# Fitting a nanobody to a bacterial surface layer domain

A small protein surface made of strands and loops poses a mixed chemical problem. A binder must cover its exposed hydrophobic side chains while finding partners, or leaving room for water, around the charges and backbone groups among them. Here that surface belongs to a surface layer protein A domain-containing protein from Lactobacillaceae.

Target sequence: MLKNDFGKLPNGSWVYLNNNGDAVTGEQTIRGKKMCFMSDGIQVKGKSALGNDGKYHYYDANSGIRLS

Starting nanobody: EVQLLESGGGEVQPGGSLRLSCAASGFTFSDYIMSWYRQAPGKQREWVSTIFRGGNTYYAESVKGRFTISRDNAKNTLYLQMSSLRAEDTAVYYCAKVVRFPTPGSSEGEMDVYWGQGTLVTVKP

Here is the predicted structure of the unmutated complex.
């Protein structure tokens, strides 16, 4: 079973699979880095999104890691 | 042994609807991400839709809003509800078990899948 890892969809979008094998949503801490996933599970990259603190943060275009 | 058997294909008028089914056996169906692909005559197979084990669904842009992927884990069955069908939807449709995803830090590859036998959908001109 695919879990606890990223998955790349054929359209080039990324998701993260939690320990249950489900795609995560919202801001998550993955391997010590903050990353953000839209309500459909698609990772936010190269743009800003609402973090768990209620503020908008920029997520890197390549890594998806929160820069601020 | 993994087996995927598609059914529900046939001829349909433009604007019509069909529901495809895929009966799965030989693996724990509820543990796996499942997909539909299609191949039109003379073209490469193309991704249509994917459903995750938790129910999240994803679609190719060409079918978004017209097709709905779903699963019934109690019956080991994957479905594709197709509506507003167009001539360009004519293809053999394949059920697929997702075996491996590409990950960050890998310089390779495409999603790795186990294929079904296919069912033909023909949308009349």
């Amino acid at each position: 079973m695919l879990k606890n890892d990223f998955g790349k969809l054929p359209n080039g979008s990324w998701v993260y699979l939690n320990n249950n094998g489900d795609a995560v949503t919202g801001e998550q801490t993955i391997r010590g880095k903050k990353m953000c996933f839209m309500s459909d599970g698609i990772q936010v990259k190269g743009k800003s999104a609402l973090g768990n603190d209620g503020k908008y943060h920029y997520y890197d275009a390549n890594s998806g890691i929160r820069l601020s | 042994e993994v087996q995927l058997l598609e059914s529900g294909g046939g001829e349909v008028q433009p604007g019509g609807s069909l529901r495809l089914s895929c009966a799965a056996s030989g693996f724990t169906f509820s543990d796996y991400i499942m997909s539909w692909y299609r191949q039109a005559p003379g073209k490469q197979r193309e991704w249509v839709s994917t459903i995750f084990r938790g129910g999240n669904t994803y679609y190719a842009e060409s079918v978004k809003g017209r097709f709905t992927i779903s699963r019934d884990n109690a019956k080991n069955t994957l479905y594709l509800q197709m509506s507003s069908l167009r001539a360009e939807d004519t293809a053999v449709y394949y059920c697929a078990k997702v075996v491996r995803f590409p990950t960050p830090g890998s310089s390779e590859g495409e999603m790795d899948v186990y294929w079904g036998q296919g069912t033909l959908v023909t949308v009349k001109p």

Residues are numbered sequentially along each chain, not by an antibody scheme. Every structure, gain, loss and neutral result below is a computed estimate, not a measurement. Each candidate is compared with its parent, the best design so far.

## 1. M111P

In CDR3, binder M111 rests against target P10. Replacing it with proline is favored by the calculation, and the candidate becomes the parent. P111 meets the same target residue, so the contacts alone do not explain the gain. Proline may help by restricting the loop to a suitable shape.

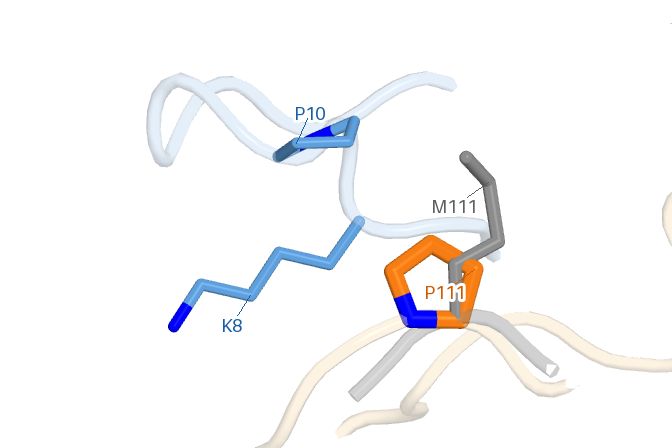
M111P is shown near target K8 and P10, with the old side chain gray, the new one orange and target residues blue. In every panel, a dashed line is a polar contact in that particular model; the text follows the consensus of the predictions, so the two can differ.

## 2. R53N

Binder R53, in CDR2, lies against target M1 and G21, hydrogen-bonds to the N20 backbone and forms a salt bridge with D22. Asparagine here is predicted to be severely damaging, and the parent stays. No reliable bound arrangement emerges. The short, neutral amide probably cannot replace arginine's reach and charge.

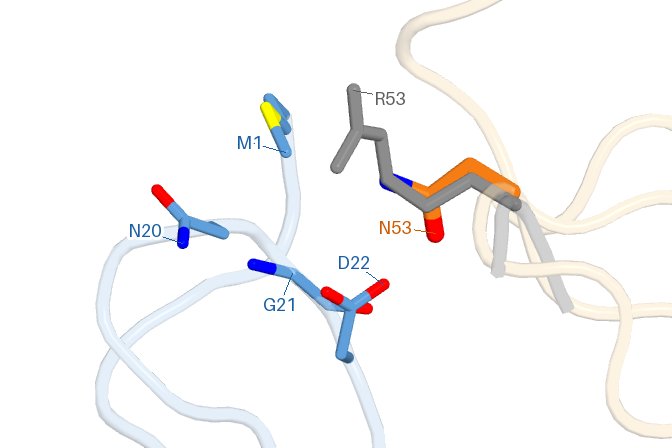
R53N is shown with target M1, N20, G21 and D22.

## 3. V99D/S107A

Within CDR3, binder V99 only grazes target L2, and binder S107 has no consistent partner. The pair is predicted to be advantageous, and both mutations are carried forward. D99 remains peripheral, while the backbone of A107 hydrogen-bonds to target K8. A small shift in the loop may be responsible, but neither mutation can be credited alone.

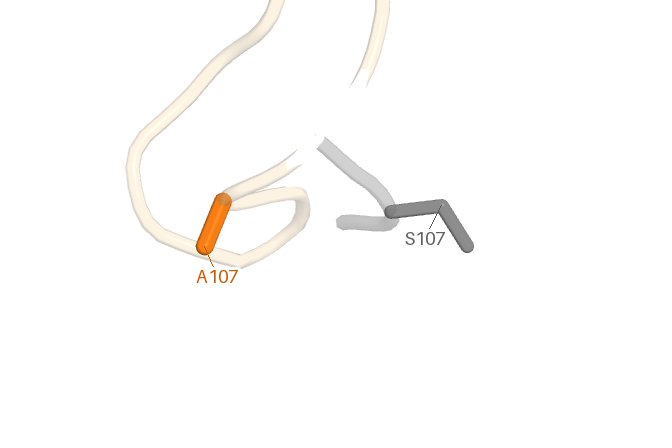
S107A is shown with the old binder laid onto the new pose and no target residue near enough to draw.

## 4. G54L/T103F

Binder G54 in CDR2 brushes target D22, and binder T103 in CDR3 lightly meets target D5, F6 and W14. The calculation strongly disfavors this candidate, which is set aside. It cannot be placed on the target with confidence. Either larger side chain could crowd the interface, and losing glycine could strain the CDR2 turn.

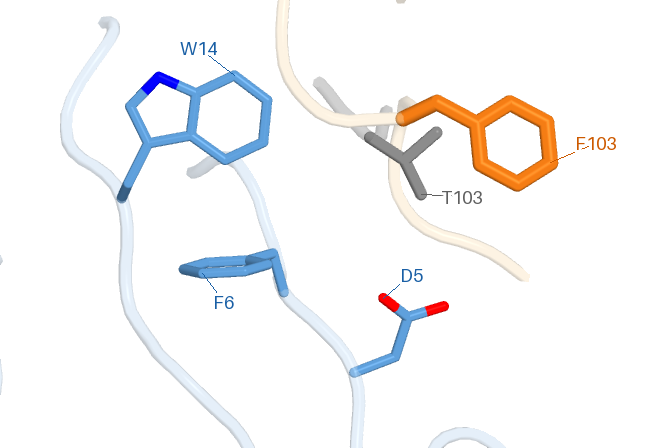
T103F is shown beside target D5, F6 and W14.

## 5. N56H/P102Q

Binder N56 in CDR2 hydrogen-bonds to the backbone of target D40. In CDR3, P102 leans on target K8, and their backbones share a hydrogen bond. Changing both is predicted to be very damaging, so the parent is retained.

H56 trades its hydrogen bond for contact with target A23. Q102 keeps both K8 interactions, but binder F101, A107 and P111 lose their links to target L9, K8 and P10, respectively. Proline may organize the wider loop, although the lost bond at position 56 could also matter.

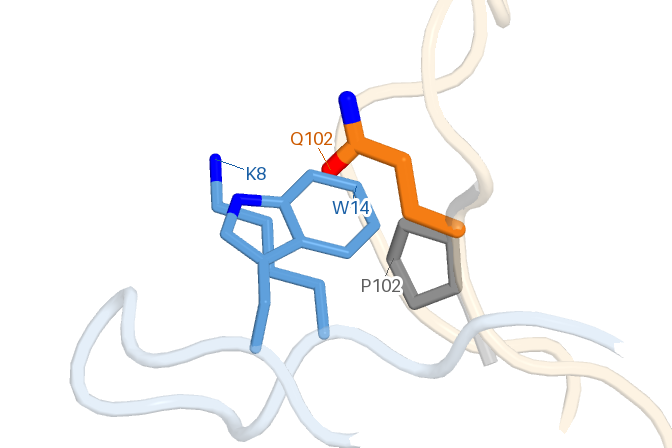
P102Q is shown with target K8 and W14.

## 6. F52L

The ring of binder F52, in CDR2, covers a hydrophobic patch formed by target L9, V15, L17 and A23. Leucine is heavily disfavored and is not kept. L52 reaches only A23, and although the binder G54 backbone gains a hydrogen bond to target D22, binder A107 loses its bond to target K8. Hydrophobicity alone seems insufficient without the breadth of the ring.

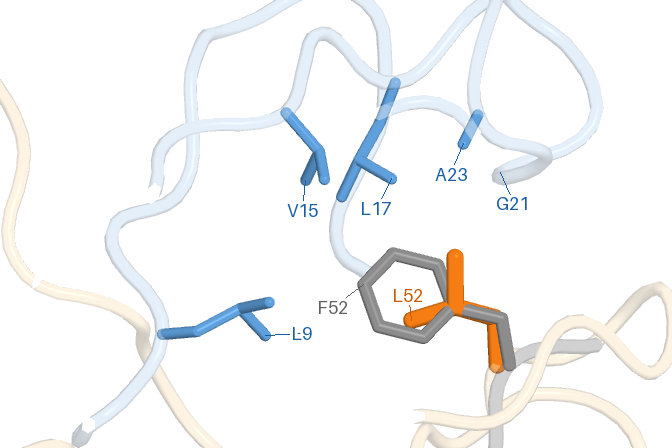
F52L is shown among target L9, V15, L17, G21 and A23.

## 7. Y32V/R53I

Binder Y32, in CDR1, skims target M1. In the current parent, R53 contacts target M1 and G21 and bonds to the N20 backbone. This pair is predicted to do severe damage and is dropped.

V32 has no stable partner, and I53 retains only G21. Binder G54 gains a backbone bond to target D22, but binder D31, F52 and N56 lose their links to target M1, A23 and D40, respectively. Given the R53N result, removing arginine is the likelier cause.

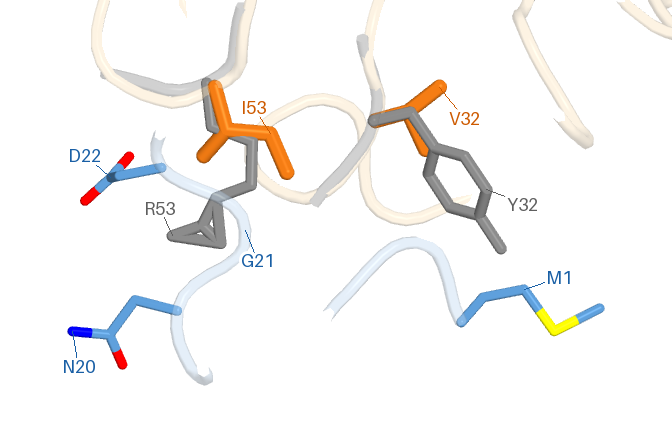
R53I and Y32V are shown with target M1, N20, G21 and D22.

## 8. Y58N/P104Y

Binder Y58 in CDR2 touches target L9 and I42 and hydrogen-bonds to the D40 backbone. Binder P104 in CDR3 sits against target F6 and W14. The mutations are predicted to be tolerated, with no clear change, so the parent stays.

N58 gives up I42 but keeps L9 and the D40 bond. Y104 preserves the aromatic contacts, touches target K45 and hydrogen-bonds to both K45 and Q43. Meanwhile, binder N56 switches its bond from target D40 to A23, and the binder G54 backbone bonds to target D22. Gains may offset losses, or both positions may simply be permissive.

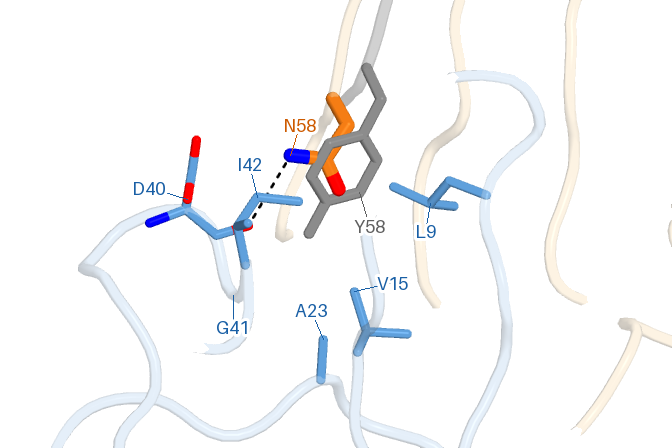
Y58N is shown with target L9, V15, A23, D40, G41 and I42.

## 9. F52L/R100L

Binder F52 spans the target's hydrophobic patch, whereas R100 in CDR3 scarcely reaches target L2. Leucine at both positions is strongly disfavored, leaving the parent in place. The calculation finds no dependable pose. Since F52L is already very damaging alone, this candidate says little about R100L.

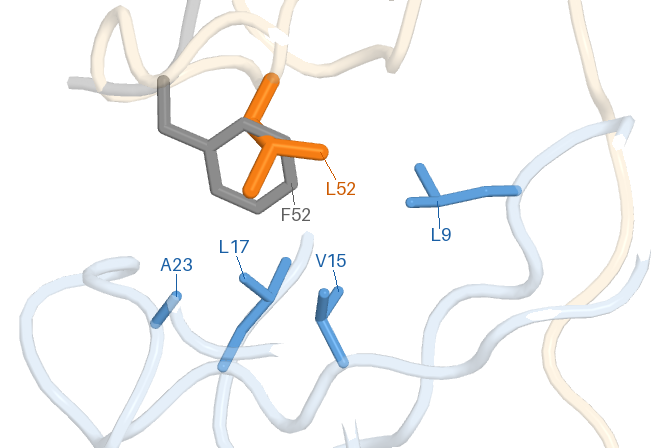
F52L is shown against target L9, V15, L17 and A23.

## 10. D31F/R53Y

Binder D31 in CDR1 and R53 in CDR2 both touch target M1, and R53 also engages target N20 and G21. Installing two aromatic residues is predicted to be highly damaging, and neither is kept.

F31 hardly meets M1. Y53 lies against target M1, L2 and G21 and bonds to the backbone of L2 instead of N20. Binder F52 loses target A23, and binder N56 loses its bond to target D40. The new rings may be accommodated at the expense of the rest of CDR2.

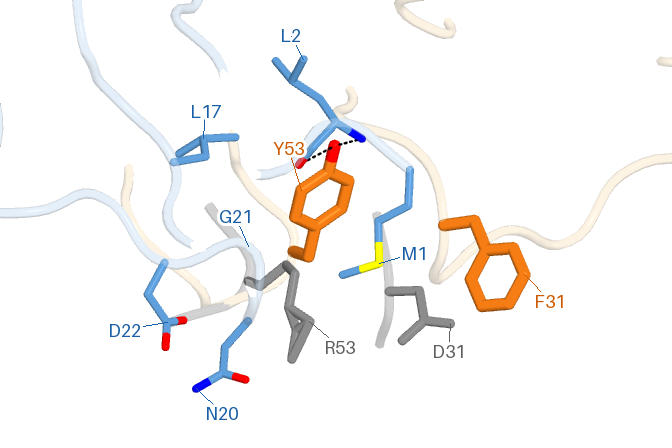
R53Y and D31F are shown with target M1, L2, L17, N20, G21 and D22.

## 11. F101T/P111T

In CDR3, binder F101 covers target L2, G7 and L9, while binder P111 meets target P10. Threonine at both sites is sharply disfavored, and the parent stands. No trustworthy complex is obtained. Small polar side chains probably sacrifice both aromatic packing and loop restraint, though the two effects cannot be separated.

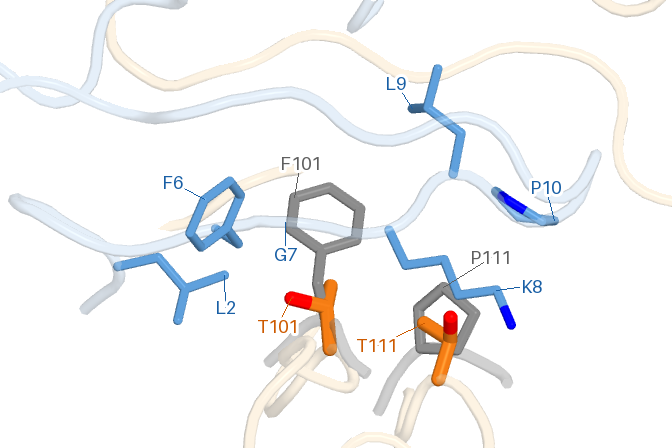
F101T and P111T are shown with target L2 and F6 through P10.

## 12. D31K

This mutation reverses the charge of binder D31, which rests on target M1. It is disfavored by the calculation and is not adopted. K31 still touches M1, so lost contact is not the explanation. One possibility is that lysine is less comfortable near positive groups such as binder R53 or the target's modelled amino terminus.

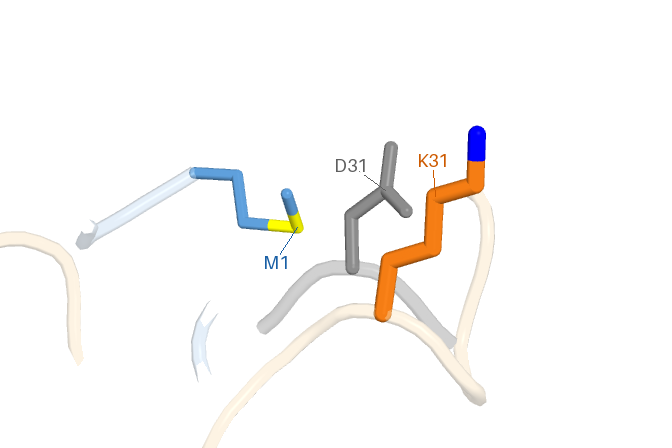
D31K is shown next to target M1.

## 13. R53Q

Glutamine replaces binder R53, which contacts target M1 and G21 and bonds to the N20 backbone. The predicted damage is large, and arginine stays. Q53 keeps only M1, while binder F52, N56 and A107 lose their links to target A23, D40 and K8, respectively. Even this longer amide falls short, suggesting that arginine's length and charged tip help seat the binder.

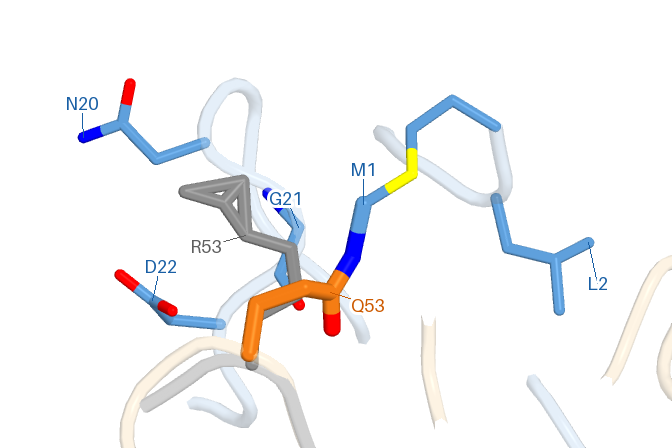
R53Q is shown with target M1, L2, N20, G21 and D22.

## 14. F52A

Binder F52, lying across target L9, V15, L17 and A23, is changed to alanine. The calculation strongly disfavors the mutation, and it is discarded. No convincing binding geometry remains. As with leucine, too little of the patch is presumably covered.

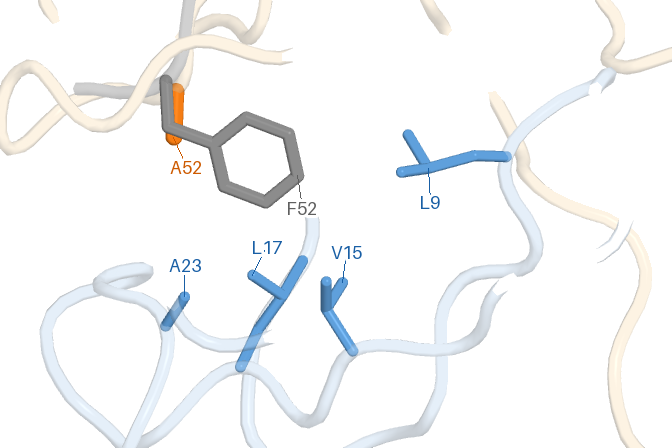
F52A is shown with target L9, V15, L17 and A23.

## 15. D31T/F52Y

Binder D31 touches target M1, and binder F52 occupies the hydrophobic patch. Together these mutations are predicted to be severely damaging, so the parent is unchanged. The candidate's position on the target is uncertain. Tyrosine preserves the ring but may force a hydroxyl into nonpolar surroundings, although D31T could share the blame.

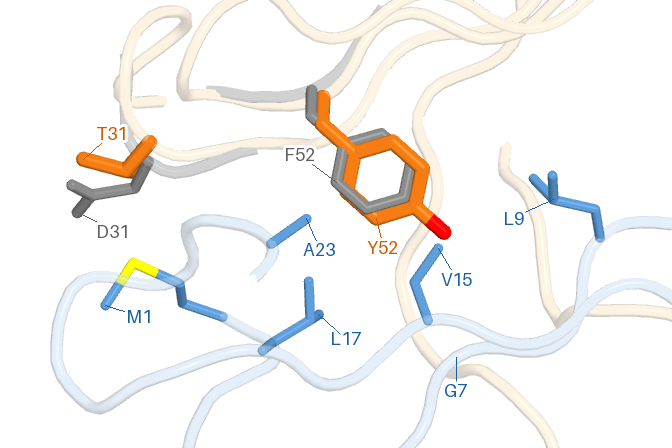
F52Y and D31T are shown with target M1, G7, L9, V15, L17 and A23.

## 16. Y32I/G109D

Binder Y32 makes glancing contact with target M1, and G109 in CDR3 has no regular partner. This combination is favored by the calculation and becomes the parent. I32 makes no lasting contact, while D109 forms a salt bridge with target K8 and binder A107 loses its bond to that lysine. The new charge pair is a plausible source of the gain, but a contribution from Y32I cannot be excluded.

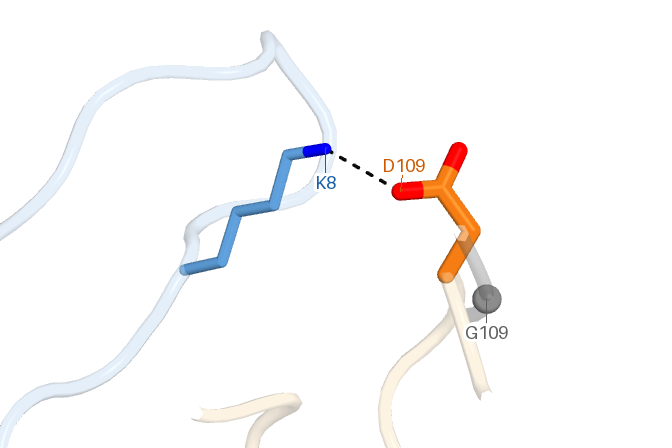
G109D is shown beside target K8.

## The resulting design and its lessons

Candidate 16 is the best design overall. It carries Y32I/V99D/S107A/G109D/M111P, is strongly favored over the starting nanobody and has a confidently predicted interface.

Final sequence: EVQLLESGGGEVQPGGSLRLSCAASGFTFSDIIMSWYRQAPGKQREWVSTIFRGGNTYYAESVKGRFTISRDNAKNTLYLQMSSLRAEDTAVYYCAKVDRFPTPGSAEDEPDVYWGQGTLVTVKP

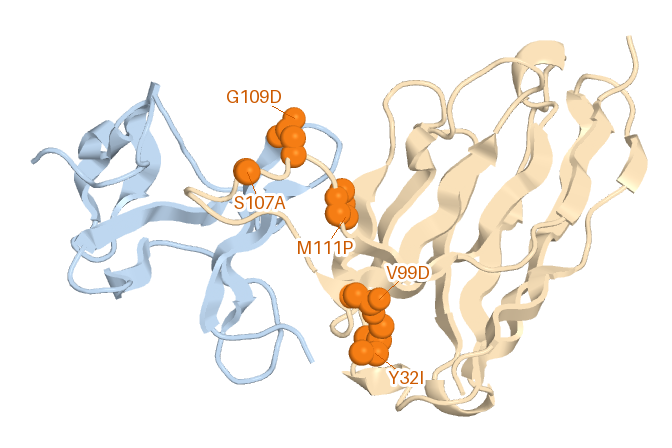
The whole final complex is shown with the target pale blue, the binder pale orange and side chains that differ from the start as orange spheres.

The predictions favor a binder anchored by two CDR2 residues. Phenylalanine at 52 covers target L9, V15, L17 and A23, and arginine at 53 reaches target M1 and the loop from N20 to D22. In CDR3, they support keeping aromatic F101 and rigid P102 along the target strand around K8, though these are tested only in pairs. Framework W47 contacts target P10 and N11 but is never varied.

Around this core, the calculation prefers binder proline at 111 against target P10, and aspartate over lysine at binder position 31. An acidic residue at binder position 109, facing target K8, belongs to a favored pair, while binder positions 58 and 104 jointly accept asparagine and tyrosine. The predictions argue against shrinking binder F52, replacing R53 with a neutral residue, or adding bulk at 54 and 103 together, and they suggest caution with a hydroxyl at 52.